A nanobody against a GntR family transcriptional regulator

The surface this nanobody covers belongs to a GntR family transcriptional regulator from Micromonospora. It is made of helices and their adjoining loops, with hydrophobic side chains lying among polar and charged ones.

Target sequence: MIDYGSGLAVYRQVAAHFRDRIRSGELAPGERLPYEGRLAQELGIGRGTVQDAYRLLRNEGLVVTERGYGTYVVEPPPRTRIKVPRGSLIWSRMPTEAERAQLGIEPGAVVPVFEYQTGKQPIQGPFAADRTELTTA

Starting nanobody sequence: QLQLVESGGGLVQAGGSMRLSCAASGSIAGLDMGWHRQAPGKQRELVAAILGRQLVYDDSVKGRFTISRDNTKNTVYLQMNSLKVEDTAVYYCARFIIEYGSVTTYWGQGTQVTVSS

All structures and outcomes here are computed, and none has been confirmed by experiment. Residues are numbered sequentially along each chain, without an antibody numbering scheme.

In the starting model, the binder's CDR2 loop lies along the target helix bearing Q13, H17 and D20. CDR3 reaches from target F18 and R21 across P34 to the helix bearing E42 and L43, and the framework also makes contact. Each variant is made from the best design so far, initially this one, and is compared with it.

The first variant changes V to Y at position 103 in CDR3, and the predicted verdict on binding is far worse. The valine sits against target P34, R38, L39 and E42, with its backbone hydrogen-bonded to R38. The variant cannot be placed reliably on the target, but a site that suits a small branched side chain plausibly lacks room for tyrosine.

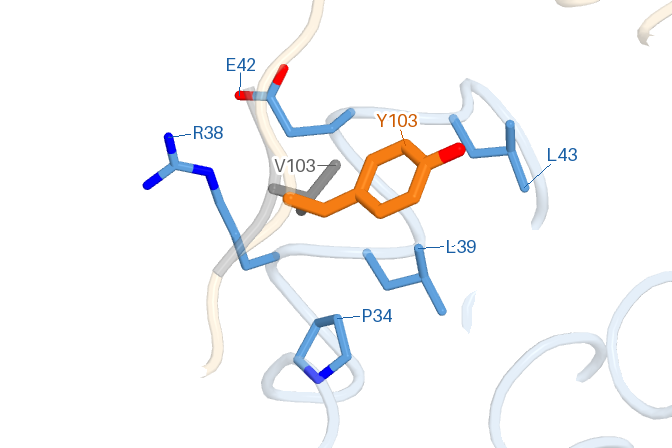
V to Y at position 103, with the old side chain in gray, the new one in orange, and target P34, R38, L39, E42 and L43 in blue. Throughout, dashed lines are the polar contacts of just the one model drawn; some don't hold up in repeat predictions, and the text doesn't count them.

The variant with R to S at position 53 in CDR2 is predicted to perform worse against the target than the starting design. The arginine rests on target D20 and forms a salt bridge with it. Short, neutral serine cannot keep that charge pairing, which may explain the loss, although the variant's own contacts are uncertain.

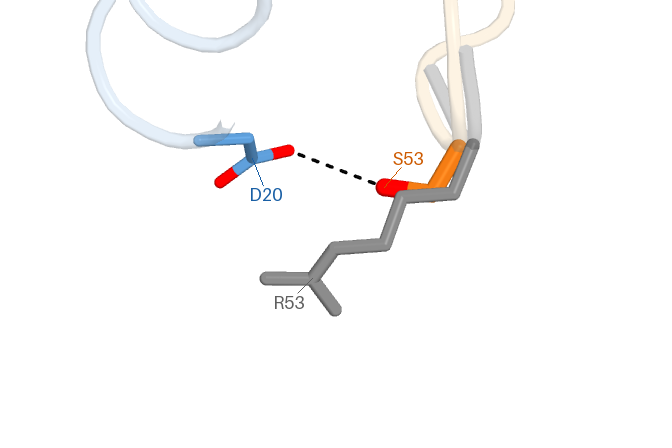
R to S at position 53, beside target D20.

After a change of V to H at position 56 in CDR2, predicted affinity is greatly reduced. The valine lies against target Q13, and no dependable binding arrangement emerges with histidine. A larger, more polar ring may fit poorly where a compact hydrocarbon meets the helix.

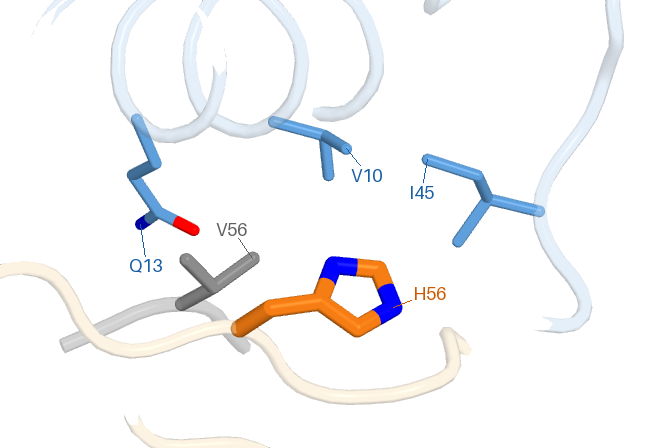
V to H at position 56, with target V10, Q13 and I45.

Following three changes, D to Y at position 32 in CDR1 with L to H at position 55 and Y to Q at position 57 in CDR2, the binder is expected to hold the target less tightly. Beforehand, binder D32 only grazes target H17, the backbone of binder L55 hydrogen-bonds to target Q13, and binder Y57 brushes target V10 and Q13. The variant's placement is uncertain, and no single change can be blamed.

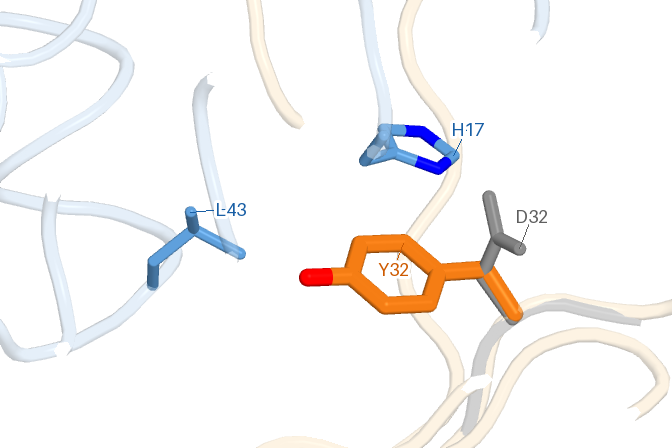
D to Y at position 32, laid onto the earlier design's pose, near target H17 and L43.

For R to S at position 53 in CDR2, combined with I to Y at position 98 and T to S at position 104 in CDR3, the computed effect on binding is favorable. Binder S53 has a hydrogen bond to target D20 in place of the salt bridge. At position 98, isoleucine touches target F18 and P34 and makes a backbone hydrogen bond to R21, whereas tyrosine lies against H17, F18 and R21 and hydrogen-bonds to H17. Position 104 stays peripheral, and binder D32 gains a hydrogen bond to target H17.

The tyrosine's broad ring and polar tip seem suited to this mixed patch, and the change at 53 is unfavorable alone, but no variant isolates the source of the gain. All three changes are carried forward.

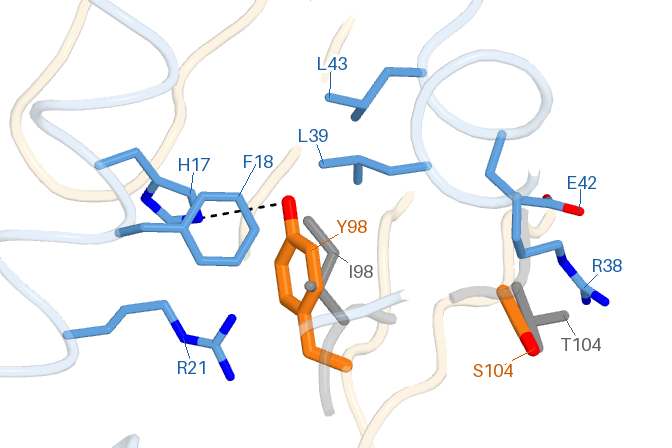
I to Y at position 98 and T to S at position 104, with target residues including H17, F18, R21, R38 and E42.

In this binder, D to P at position 32 sharply reduces predicted binding. The CDR1 aspartate now hydrogen-bonds to target H17. Proline cannot supply that bond and may also distort the loop, though the model offers no trustworthy complex in which to check either idea.

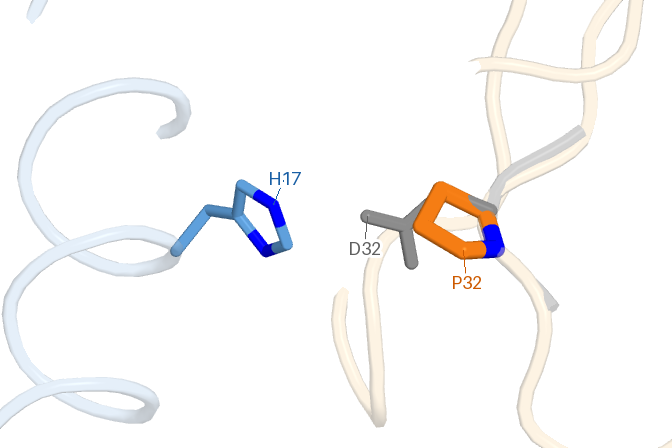
D to P at position 32, laid onto the earlier design's pose, beside target H17.

With Q to H at position 54 in CDR2, the verdict is improved predicted binding. The glutamine contacts target A16 and H17 and hydrogen-bonds to D20. Histidine keeps these interactions, extends its packing to Q13 and D20, and adds a hydrogen bond to the backbone of A16. A flat ring with polar nitrogens may cover this helix better than a flexible amide does. Nearby, binder L55 and Y57 settle against target D3 and S6 respectively, while binder S53 loses its bond to target D20. The histidine is kept.

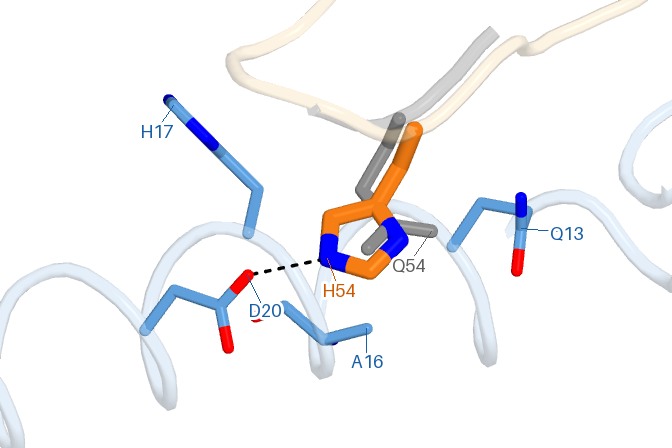
Q to H at position 54, with target Q13, A16, H17 and D20.

The variant with F to P at position 96 in CDR3 is modelled as performing far worse than the best design so far. The phenylalanine makes a hydrophobic contact with target L43, and the proline variant has no well-defined placement. Removing the ring and constraining the backbone at the base of CDR3 could both contribute.

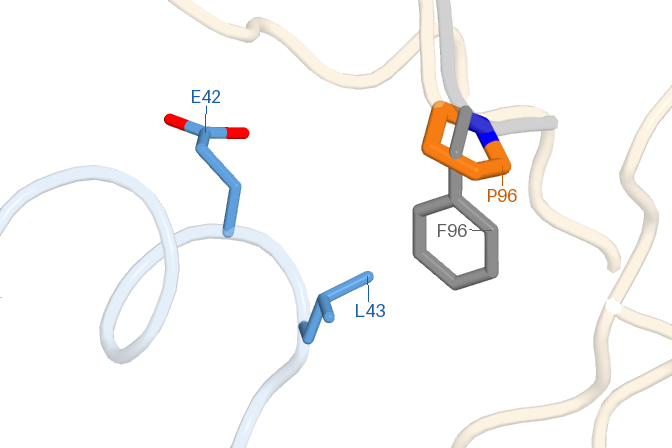
F to P at position 96, near target E42 and L43.

After F to Y at position 96, predicted affinity is about the same. Tyrosine rests on target L43 as phenylalanine does, although binder H36 loses its hydrogen bond to that residue's backbone. The shared ring appears to be what matters, with no net benefit from the hydroxyl. Phenylalanine stays.

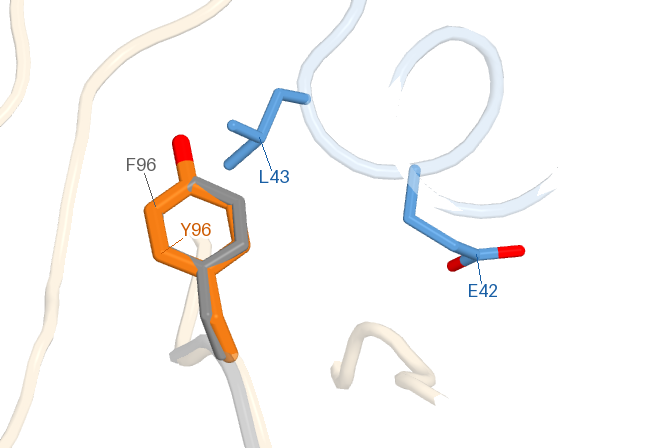
F to Y at position 96, near target E42 and L43.

Following S to V at position 53 in CDR2, with G to S at position 101 and S to Y at position 102 in CDR3, the nanobody is expected to bind less tightly. Position 53 remains at the edge of target D20. The two CDR3 residues, previously in light contact around target P34, engage more closely: binder S101 hydrogen-bonds to target R32 and pairs backbones with target Y35, and both new residues lean on Y35. However, binder Y98 loses its packing against target F18. That loss may outweigh the added contacts, but the three changes cannot be separated.

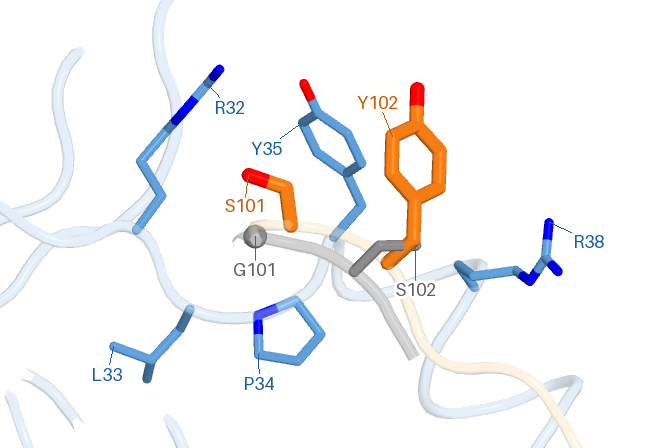
G to S at position 101 and S to Y at position 102, with target R32, L33, P34, Y35 and R38.

For Y to D at position 98, the computed effect on binding is strongly unfavorable. This CDR3 tyrosine spans target H17, F18 and R21, and with aspartate no reliable complex is obtained. Although target R21 offers an opposite charge, a short carboxylate probably cannot replace the ring's surface and would be costly to bury beside F18.

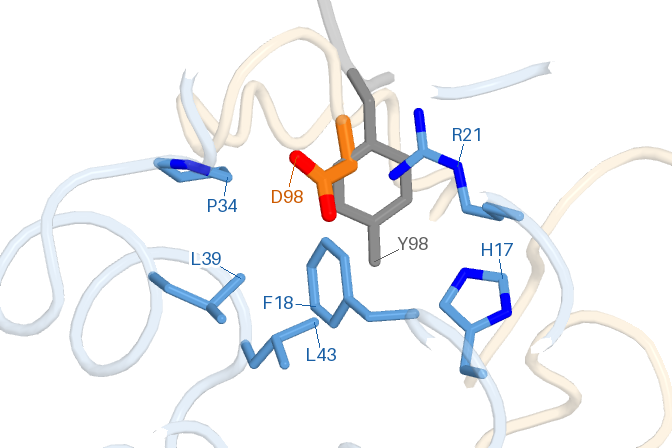
Y to D at position 98, laid onto the earlier design's pose, with target residues including H17, F18 and R21.

Together, S to F at position 53, L to R at position 55 and Y to L at position 57, all in CDR2, greatly reduce predicted binding. The phenylalanine only skims target M1, I2 and D20, adding little to serine's faint contact with D20. The arginine keeps leucine's contact with target D3 and its backbone bond to Q13. At position 57, packing against target S6 gives way to a glancing contact with V10. These modest differences do not explain so large a loss.

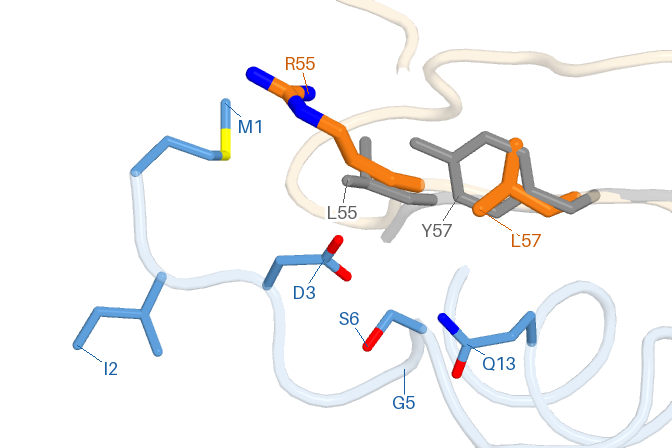
L to R at position 55 and Y to L at position 57, with target M1, I2, D3, G5, S6 and Q13.

With Y to P at position 100 in CDR3, the predicted verdict is better binding. Neither side chain does much directly, the tyrosine just reaching target E31 and the proline just reaching R32. The neighboring binder G101, however, gains a backbone-to-backbone hydrogen bond with target Y35. Proline may hold the loop in a shape that favors this pairing, and it is carried forward.

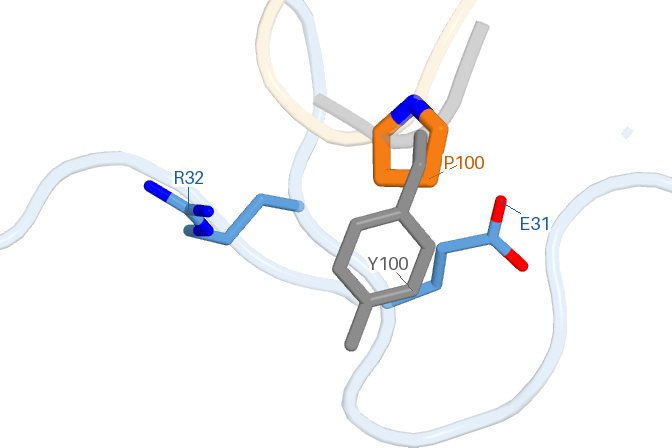
Y to P at position 100, near target E31 and R32.

Against the target, the variant with H to L at position 54 is predicted to do worse than the best design so far. The CDR2 histidine covers target A16, H17 and D20 and hydrogen-bonds to D20, whereas leucine meets Q13 and V14 and the binder shifts. Binder L51 gains contact with target L43, but in the framework, H36 loses its hold on target L43 and L46 loses its backbone bond to target G44. Both glutamine and histidine at position 54 bond to D20, which suggests that this polar link helps set the binder's position.

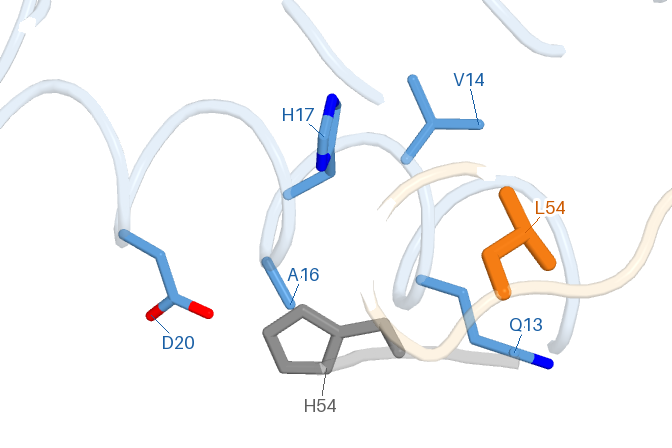
H to L at position 54, with target Q13, V14, A16, H17 and D20.

After Y to D at position 98, now with proline at position 100, predicted affinity is again greatly reduced. The tyrosine here lies against target F18 and R21, and the aspartate variant cannot be positioned with confidence. The altered loop apparently does not make up for losing the ring.

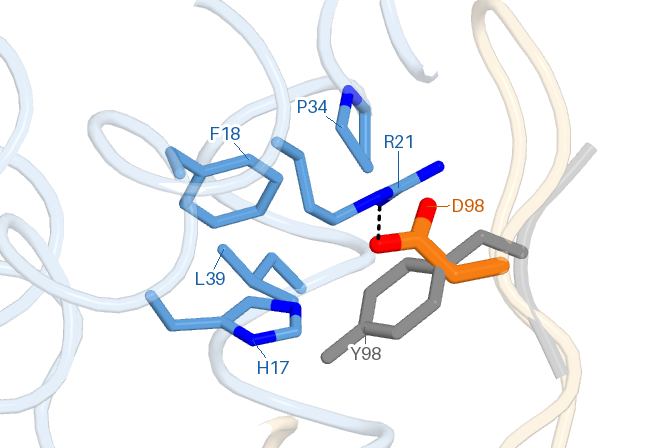
Y to D at position 98, with target H17, F18, R21, P34 and L39.

Following L to W at position 51 in CDR2, the binder is expected to hold the target far less tightly. The leucine touches target H17 and hydrogen-bonds to it through the backbone. Tryptophan spreads over target Q13, V14, H17 and L43 but lacks that bond. Binder Y98 and P100 gain contact with target H17 and E31 respectively, while binder H54 loses its packing on target H17 and binder G101 its bond to target Y35. The bulky ring seems to gain surface at the expense of the surrounding fit.

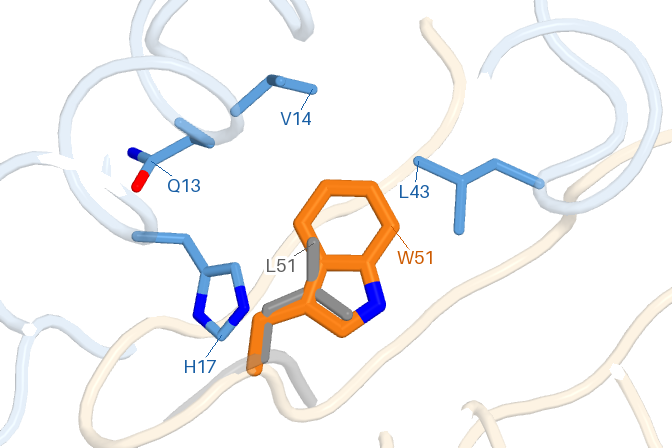
L to W at position 51, with target Q13, V14, H17 and L43.

The best design overall carries R to S at position 53, Q to H at position 54, I to Y at position 98, Y to P at position 100 and T to S at position 104. It is predicted to bind far better than the starting design, and its interface is modelled with confidence.

Final sequence: QLQLVESGGGLVQAGGSMRLSCAASGSIAGLDMGWHRQAPGKQRELVAAILGSHLVYDDSVKGRFTISRDNTKNTVYLQMNSLKVEDTAVYYCARFIYEPGSVSTYWGQGTQVTVSS

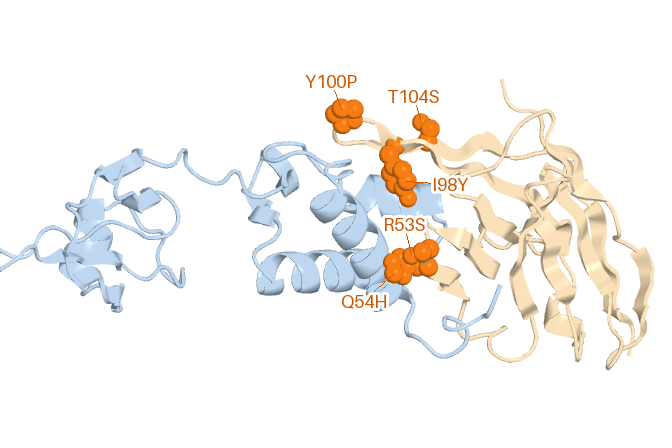
The whole final complex, with the target in pale blue, the binder in pale orange and the side chains that differ from the start as orange spheres.

Along the target helix from Q13 to R21, the predictions favor a binder that combines close packing with well-placed polar groups. Binder position 54 does best with histidine, which covers the helix and bonds to target D20. Position 98 suits a tyrosine against target F18 and R21, and position 32 an aspartate bonded to target H17. Modest aliphatic side chains are preferred at positions 51 and 56, while binder L55 and Y57 meet the target's N-terminal loop.

Over the rest of the site, they favor a compact valine at position 103, either phenylalanine or tyrosine at 96 against target L43, and proline at 100, beside the backbone pairing of binder G101 with target R32 and Y35. Binder T105 bonds to target E42, and framework H36, L46 and K62 bond to the target's backbone, though none of these four is varied.

The predictions disfavor large rings at binder positions 51, 56 and 103, proline at 32 or 96, aspartate at 98 and leucine at 54. They also argue against adding contact where doing so displaces existing packing or backbone hydrogen bonds.